Designing a minibinder against a Stenotrophomonas BLUF domain protein

The binder covers a patch of helices, strands and loops, including a stretch near the target's C-terminus, where hydrophobic and aromatic side chains lie among acidic ones. The target is a BLUF domain-containing protein from Stenotrophomonas, and the binder is a helical, 91-residue minibinder. All structures and binding effects described here are computed, not measured.

Target sequence: MPLHALVYCSQALPGLTLYQIDELAKDAAAHNLIAGVTGVLLTDGKKFLQYIEGPEEGVALAYSRITNATSHMSIVELGRSRGGPRRFPYWSMRWLPVEPEDLRIAEVSDWRGLPFREEVDMNQVPTGVERMTYLVDPYVGLGPIMGPGGSALF

Starting binder: QSREEKRKELAEAFAKLRRGKHGRLLRWILEELRSIIRNRENTSDEEYEEQAEVILFLLVAILRAAGVPVSLKTLNEFADDIVEVFEEQFQ

The two are predicted to dock like this:
Amino acid sequence: MPLHALVYCSQALPGLTLYQIDELAKDAAAHNLIAGVTGVLLTDGKKFLQYIEGPEEGVALAYSRITNATSHMSIVELGRSRGGPRRFPYWSMRWLPVEPEDLRIAEVSDWRGLPFREEVDMNQVPTGVERMTYLVDPYVGLGPIMGPGGSALF
Amino acid sequence: QSREEKRKELAEAFAKLRRGKHGRLLRWILEELRSIIRNRENTSDEEYEEQAEVILFLLVAILRAAGVPVSLKTLNEFADDIVEVFEEQFQ
Repeated sequence: MPLHALVYCSQALPGLTLYQIDELAKDAAAHNLIAGVTGVLLTDGKKFLQYIEGPEEGVALAYSRITNATSHMSIVELGRSRGGPRRFPYWSMRWLPVEPEDLRIAEVSDWRGLPFREEVDMNQVPTGVERMTYLVDPYVGLGPIMGPGGSALF
Repeated sequence: QSREEKRKELAEAFAKLRRGKHGRLLRWILEELRSIIRNRENTSDEEYEEQAEVILFLLVAILRAAGVPVSLKTLNEFADDIVEVFEEQFQ
């Protein structure tokens, strides 16, 4: 079933710790689960880059929470799609700390329309969705991350 | 295997990450670990464990992603030593 999707970037509140970001992501995951929303949040500690997808109403609710959150500012929507596949079905919200250079490259990539490209010419510049997929793939293929209590993160 | 040998293996793993493209990320994670350890006396056991759990999971994740598998059990066992190794390597 075609899904809505959107991606935005923002400036993180100065001084957020890794633990605080994890708590924000857990809260987002709980709401997203109910709304049928999946997504990825990338951060270098100074900026956020987040992709969400799901039913139209679920994405709208998630984005309303995002725009009202005090954990960041200067929110800029980079792209939106009204009829795409579910690209990150794995998590209601997975966050990943990334290198500043990787985040910068993804942020300035082409996100318009969130295109799905089944056959990519080797000479084409990767889209933002493709760069985000590359950053996420090692964590999908490695299996769950286990905590001291035996629970997986997200 | 002695505690010193395990500590040396950890130092070699961190050195590999530092030489690769994960050096800034490794530093960020380890600086946060140092911070919660230094603030230990002002933190309940439960709060400390929750914070440490997040940080150590992220460390396992980036080590695995960089091809340097280290178990969470190993990292938990050497939490204080991890900060000492970090300070020796990232002066």

Each round alters the parent, the best design so far. Replaced residues belong to the binder, and the partners they touch belong to the target.

Problem 1. His22 to Arg, Gln51 to Arg and Gln89 to Leu are tried together. His22 in helix 2 grazes Glu99, Gln51 in helix 3 rests on Tyr19, and Gln89 in helix 4 has no lasting partner. What happens?

Solution. The predicted effect is positive, and this design becomes the parent. Arg22 brushes Glu99 and Tyr139, Arg51 stays on Tyr19, and Leu89 remains off the interface. Added positive charge may suit the acidic surface, but the contacts barely change and single out no cause.

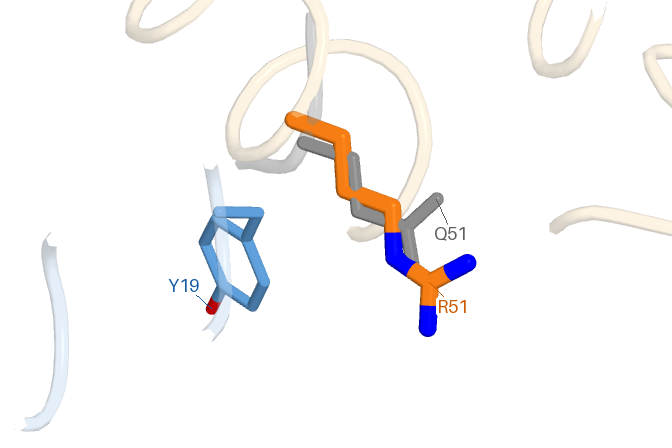
Gln51 to Arg beside target Tyr19, with the old side chain gray, the new one orange and target residues blue. Here and below, any dashes link polar atoms that lie close in one sampled model; the description keeps to bonds found in a majority of the models.

Problem 2. Loop residue Lys21 lightly touches Glu99, as does Arg22, which also grazes Tyr139. What follows from Lys21 to Phe and Arg22 to Glu?

Solution. The pair is predicted to destabilize the complex greatly, so the parent stays. No reliable binding arrangement emerges. Losing positive charges and adding a negative one near target Glu99 may be responsible.

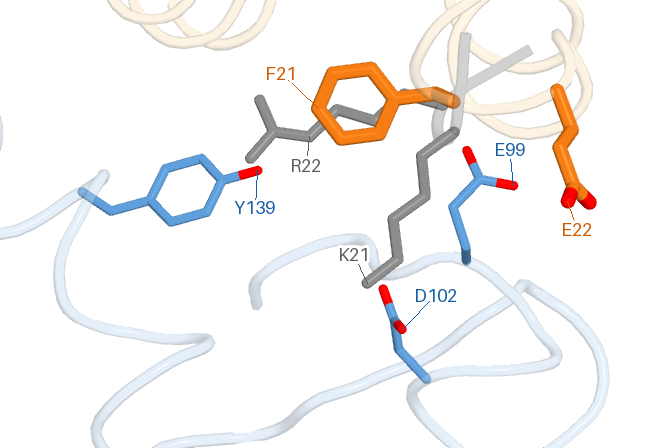
Lys21 to Phe and Arg22 to Glu, with target Glu99, Asp102 and Tyr139.

Problem 3. Lys21 grazes Glu99. In helix 2, Arg24 lies on Pro100 and hydrogen-bonds through its backbone to Glu99, while Trp28 covers Leu18, Ile21, Asp44, Gly45 and Pro97. How do Lys21 to Arg, Arg24 to Gly and Trp28 to Tyr fare?

Solution. The predicted effect is strongly negative, and all are discarded. The binder cannot be placed with confidence. Glycine may loosen the helix and remove packing, though its share of the loss is unknown.

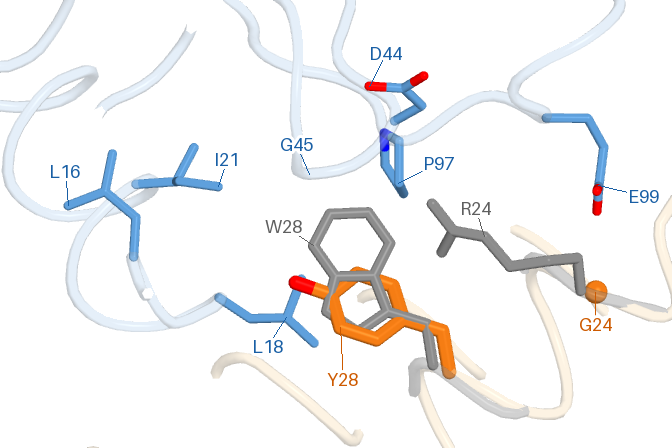
Trp28 to Tyr and Arg24 to Gly, with target Leu18, Asp44, Pro97 and Glu99.

Problem 4. Glu32 in helix 2 lies against Thr17 and Leu18 and hydrogen-bonds to the Leu18 backbone. Arg64 in helix 3 leans on Leu142. What do Glu32 to Ala and Arg64 to Glu do?

Solution. They are predicted to destabilize the complex severely and are dropped. Ala32 gains a backbone hydrogen bond to Tyr19 but loses Thr17 and the bond to Leu18, and Glu64 scarcely reaches Leu142. Binder Glu50 also releases Tyr19. Shorter side chains probably secure both edges of the patch less well.

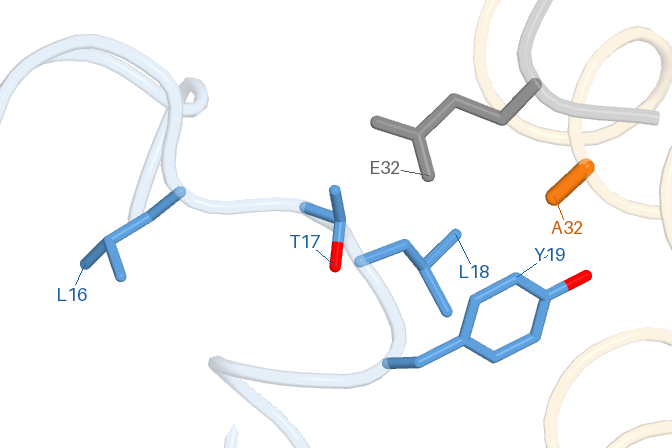
Glu32 to Ala, with target Thr17, Leu18 and Tyr19.

Problem 5. Arg24 meets Glu99 and Pro100, Arg51 rests on Tyr19, and Ala61 in helix 3 touches Tyr139. What comes of Arg24 to His, Arg51 to Glu and Ala61 to Leu?

Solution. Together they are predicted to stabilize the complex, giving a new parent. Each keeps its predecessor's partners, so the contacts leave the gain unexplained. Leucine may fill the space beside Tyr139 better than alanine.

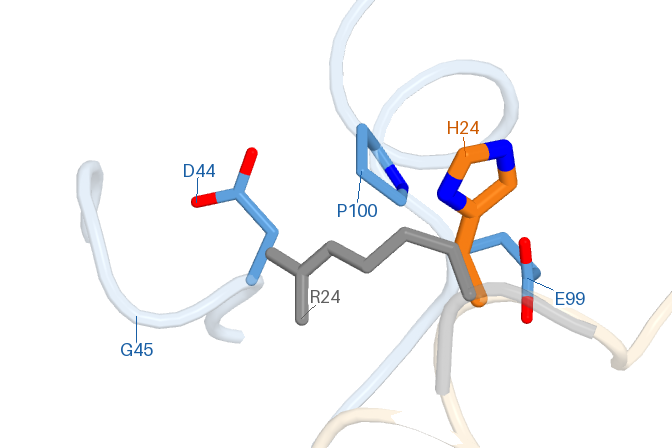
Arg24 to His, with target Asp44, Glu99 and Pro100.

Problem 6. Leu25 in helix 2 sits on Pro97, its backbone bonded to Glu99. Leu58 in helix 3 contacts Leu18, Trp95 and Pro97. What is the effect of Leu25 to Ala and Leu58 to Tyr?

Solution. The predicted effect is positive, and both are carried forward. Ala25 retains the old contacts. Tyr58 lies against Trp95 and Pro97 and hydrogen-bonds to Trp95, including its backbone. Tyrosine plausibly suits a strand offering both nonpolar surface and polar groups, and alanine may make room for it.

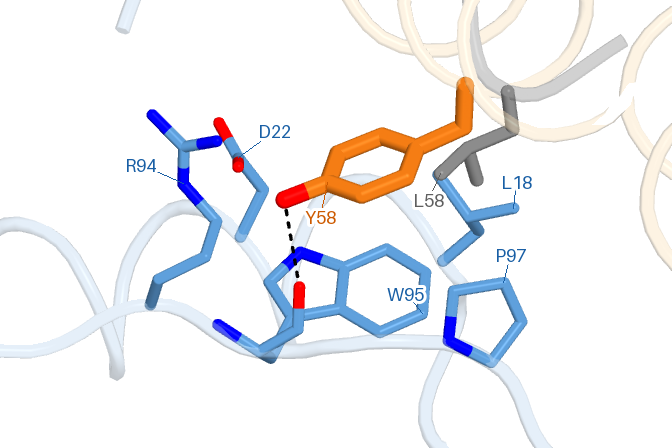
Leu58 to Tyr, with target Leu18, Trp95 and Pro97.

Problem 7. Trp28 now spans Leu18, Ile21, Thr43, Asp44, Gly45 and Trp95, and Glu51 rests on Tyr19. How does the complex respond to Trp28 to Leu and Glu51 to Arg?

Solution. Predicted stability is essentially unchanged, and the parent is kept. Leu28 only skims Leu18, Asp44 and Gly45, while Arg51 stays on Tyr19. New hydrogen bonds from binder His24 and Glu32 to the target backbone may offset the lost packing.

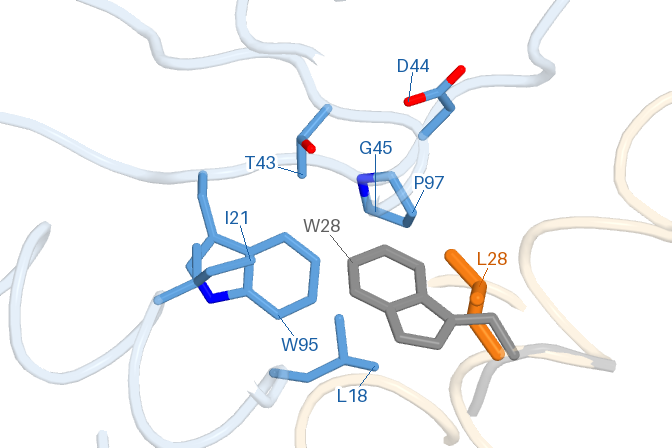
Trp28 to Leu, with target Leu18, Ile21, Asp44 and Trp95.

Problem 8. Lys21 grazes Glu99, Glu51 touches Tyr19, and Val54 in helix 3 sits against Tyr19 and Asp22. What results from Lys21 to Arg, Glu51 to Leu and Val54 to Gln?

Solution. The set is predicted to destabilize the complex and is not kept. Arg21 forms a salt bridge with Asp102, Leu51 stays on Tyr19, and Gln54 hydrogen-bonds to Asp22 and Glu23. However, binder Tyr58 loses Pro97 and its bond to the Trp95 backbone, and Glu50 its bond to Tyr19. The new polar contacts may come at the cost of better ones.

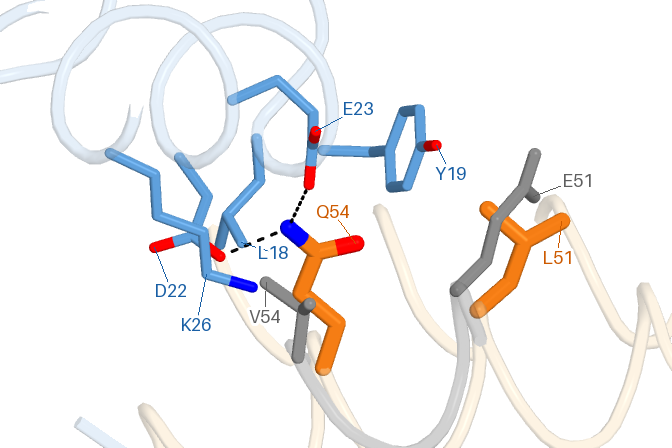
Val54 to Gln and Glu51 to Leu, with target Tyr19, Asp22 and Glu23.

Problem 9. Arg22 brushes Glu99, Pro138 and Tyr139, Glu51 touches Tyr19, and Glu53 in helix 3 lies on Pro148 and Leu153. What about Arg22 to Ile, Glu51 to Arg and Glu53 to Val?

Solution. The predicted effect is neutral, leaving the parent in place. Ile22 still grazes Glu99, Arg51 keeps Tyr19, and Val53 keeps only Pro148. These positions appear tolerant, although added packing elsewhere on Pro97 and Ile145 could mask small losses.

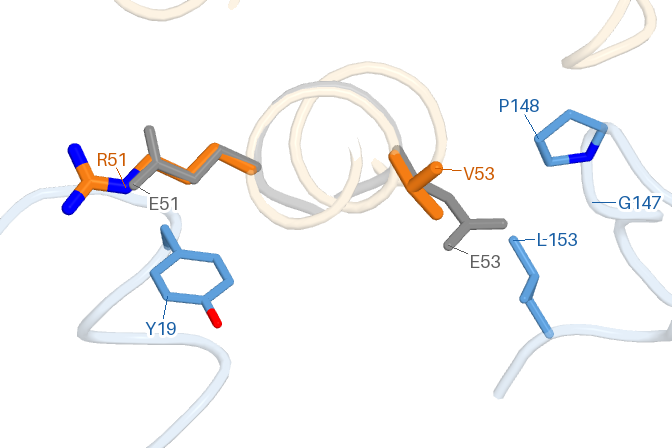
Glu53 to Val and Glu51 to Arg, with target Tyr19, Pro148 and Leu153.

Problem 10. Arg22 lies at the rim near Glu99. Phe57 in helix 3 nestles against Ile145, Leu153 and Phe154, and Leu72 in helix 4 covers Met146 and Gly147. What do Arg22 to Lys, Phe57 to Tyr and Leu72 to His bring?

Solution. Their predicted effect is negative, and the parent stands. Lys22 remains peripheral. Tyr57 hydrogen-bonds to Arg94 but leaves Leu153 and Phe154, and His72 loses Gly147. The greasy C-terminal stretch probably prefers nonpolar partners.

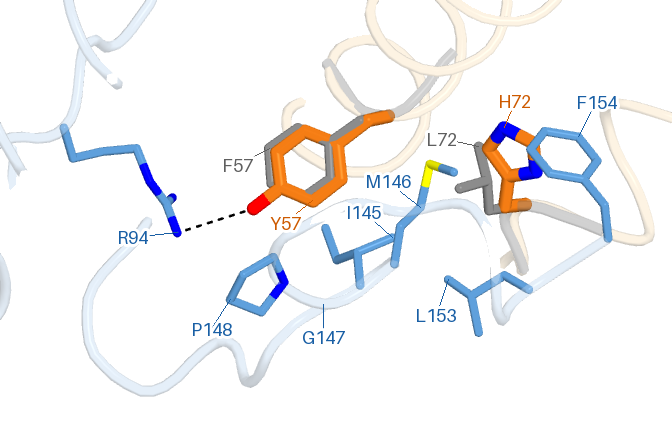
Phe57 to Tyr and Leu72 to His, with target Arg94, Ile145, Met146 and Phe154.

Problem 11. Arg22 grazes Glu99, and Glu50 in helix 3 hydrogen-bonds to Tyr19. Arg64 rests on Leu142 and bonds to the Pro144 backbone. What follows Arg22 to Glu, Glu50 to Ala and Arg64 to Gln?

Solution. This combination is predicted to destabilize the complex and is set aside. Ala50 touches Tyr19 without a hydrogen bond, Gln64 bonds to the Gly143 backbone instead, and binder Phe57 loses Ile145. These losses, or repulsion between binder Glu22 and target Glu99, could account for it.

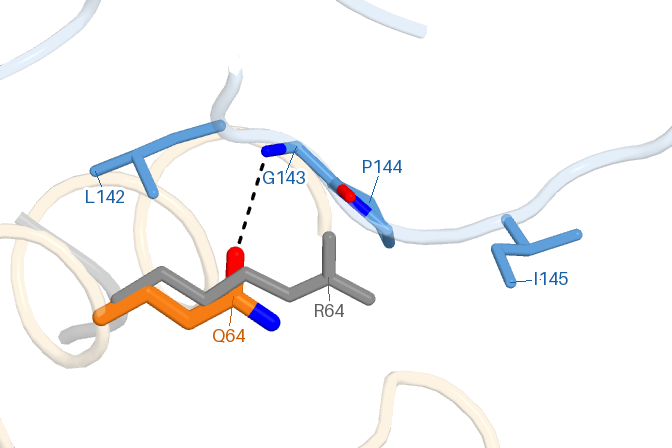
Arg64 to Gln, with target Leu142, Gly143 and Pro144.

Problem 12. His24 contacts Asp44, Glu99 and Pro100, Ile29 in helix 2 touches Leu18, and Leu61 meets Tyr139 and Ile145. How do His24 to Tyr, Ile29 to Trp and Leu61 to Val turn out?

Solution. A large negative effect is predicted, so none is retained. The binder shifts: Tyr24 lies on Glu99, Trp29 reaches Trp95, Pro97 and Tyr139, and Val61 moves to Leu142. Binder Trp28 loses Leu18 and Ile21. The bulkier rings probably push helix 2 out of its seat.

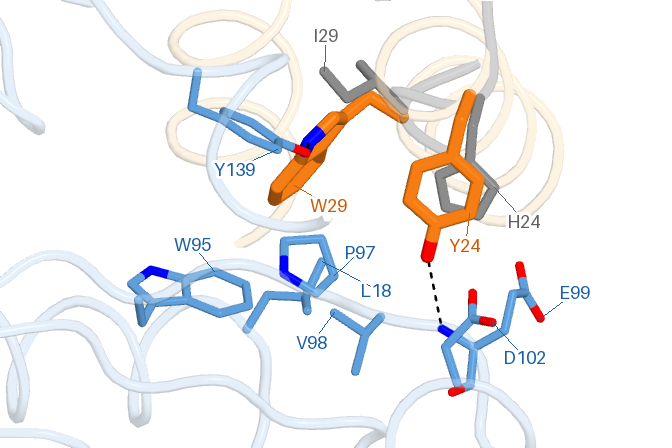
His24 to Tyr and Ile29 to Trp near target Trp95, Pro97, Glu99 and Tyr139, with the old binder overlaid on the new pose.

Problem 13. Ala25 contacts Pro97 and Glu99, Glu32 holds Thr17 and Leu18, and Glu50 bonds to Tyr19. What happens with Ala25 to His, Glu32 to Arg and Glu50 to Gln?

Solution. They are predicted to destabilize the complex sharply, and the parent remains. His25 leaves Pro97, and positions 24 and 25 lose their backbone bonds to Glu99. Arg32 and Gln50 touch Leu18 and Tyr19, respectively, without hydrogen bonds. Histidine may fit poorly here, but any of these losses could matter.

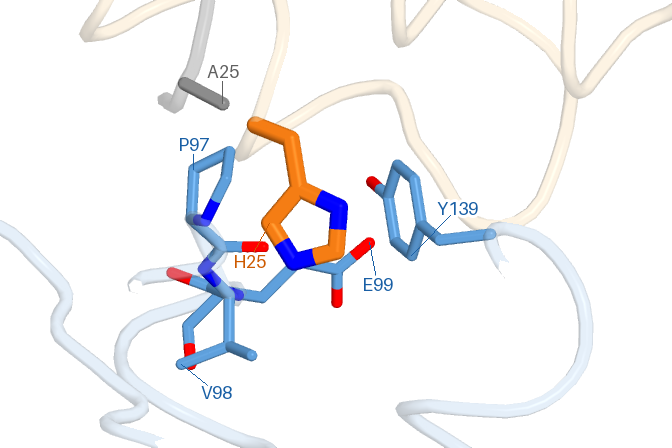
Ala25 to His, with target Pro97 and Glu99.

Problem 14. Glu32 contacts Thr17 and Leu18, and Leu72 covers Met146 and Gly147. What is the result of Glu32 to Asp and Leu72 to Thr?

Solution. The predicted effect is negative, and neither is adopted. Asp32 preserves the bond to the Leu18 backbone but loses Thr17, while Thr72 touches only Met146. Reach seems to matter even when charge is conserved.

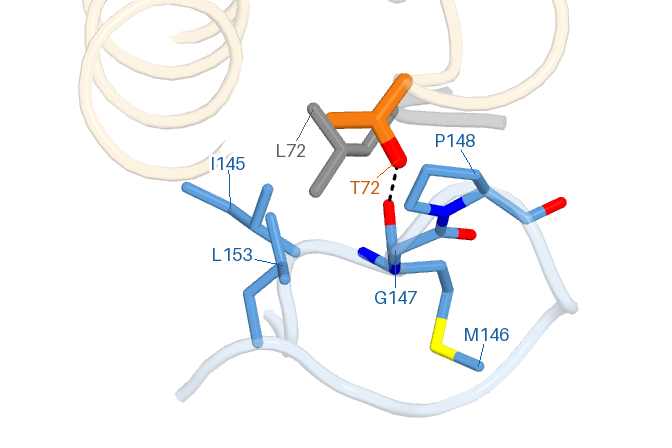
Leu72 to Thr, with target Met146 and Gly147.

Problem 15. Glu32 holds Thr17 and Leu18, Val54 meets Tyr19 and Asp22, and Val60 in helix 3 touches Ile145. How do Glu32 to Leu, Val54 to Ala and Val60 to Arg perform?

Solution. The predicted effect is strongly negative, so the parent is unchanged. Leu32 cannot make the side-chain bond to Leu18, Ala54 trades Asp22 for Leu18, and Arg60 finds no stable partner. Lost polar anchoring and lost hydrophobic packing probably add up.

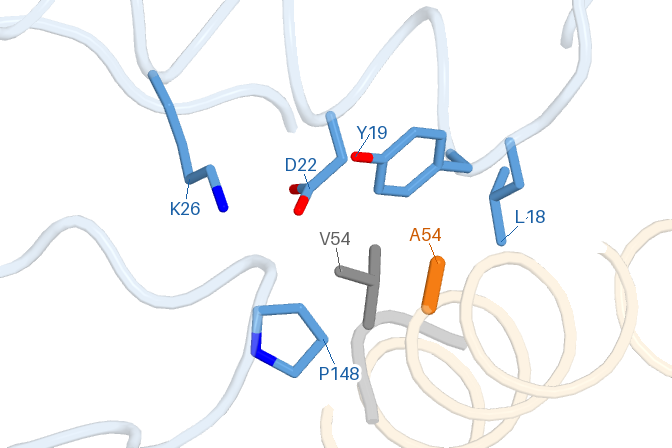
Val54 to Ala, with target Leu18, Tyr19 and Asp22.

Problem 16. Glu32 contacts Thr17 and Leu18, Ile62 in helix 3 skims Pro97 and Tyr139, and Arg64 engages Leu142 and Pro144. What do Glu32 to Ser, Ile62 to Gln and Arg64 to Leu achieve?

Solution. They are predicted to destabilize the complex and are left behind. Gln62 hydrogen-bonds to Tyr139 and Leu64 lies on Leu142 and Ile145, but the bonds to the Leu18 and Pro144 backbones disappear, as does the Thr17 contact of position 32. The gains apparently fail to compensate.

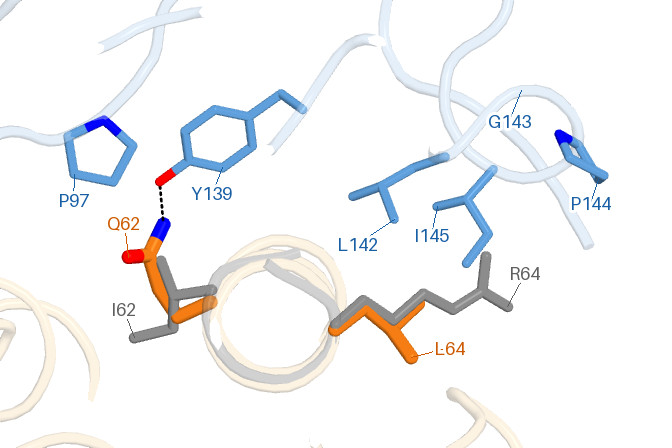
Arg64 to Leu and Ile62 to Gln, with target Tyr139, Leu142, Pro144 and Ile145.

The best design comes from round 6. Relative to the start it carries Arg22, His24, Ala25, Glu51, Tyr58, Leu61 and Leu89, which together are predicted to stabilize the complex greatly, with a confidently modelled interface.

Final binder: QSREEKRKELAEAFAKLRRGKRGHALRWILEELRSIIRNRENTSDEEYEEEAEVILFYLVLILRAAGVPVSLKTLNEFADDIVEVFEELFQ

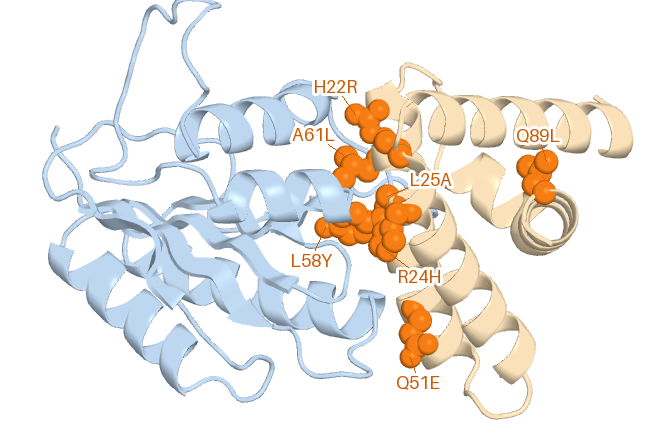
The final complex, with the target pale blue, the binder pale orange and side chains that differ from the start as orange spheres.

Because replacements came in groups, preferences at single positions are inferences. In binder helix 2, the predictions favor His24 and a small Ala25 with their backbones near target Glu99, Ile29 against Leu18, and Glu32 reaching both Thr17 and the Leu18 backbone. Trp28 packs broadly, though leucine is tolerated alongside Arg51.

In helix 3, they favor Tyr58 hydrogen-bonded to target Trp95, Glu50 and Val54 at Tyr19, and Arg64 reaching the Pro144 backbone. Nonpolar Phe57, Val60 and Leu61, with Leu72 from helix 4, suit the target's hydrophobic C-terminal stretch. Binder positions 51 and 53 appear more flexible.

The predictions argue against crowding helix 2 with large rings, placing glycine at 24 or an acid at 22, shortening Glu32 or Arg64, and trading close nonpolar packing for an extra polar contact.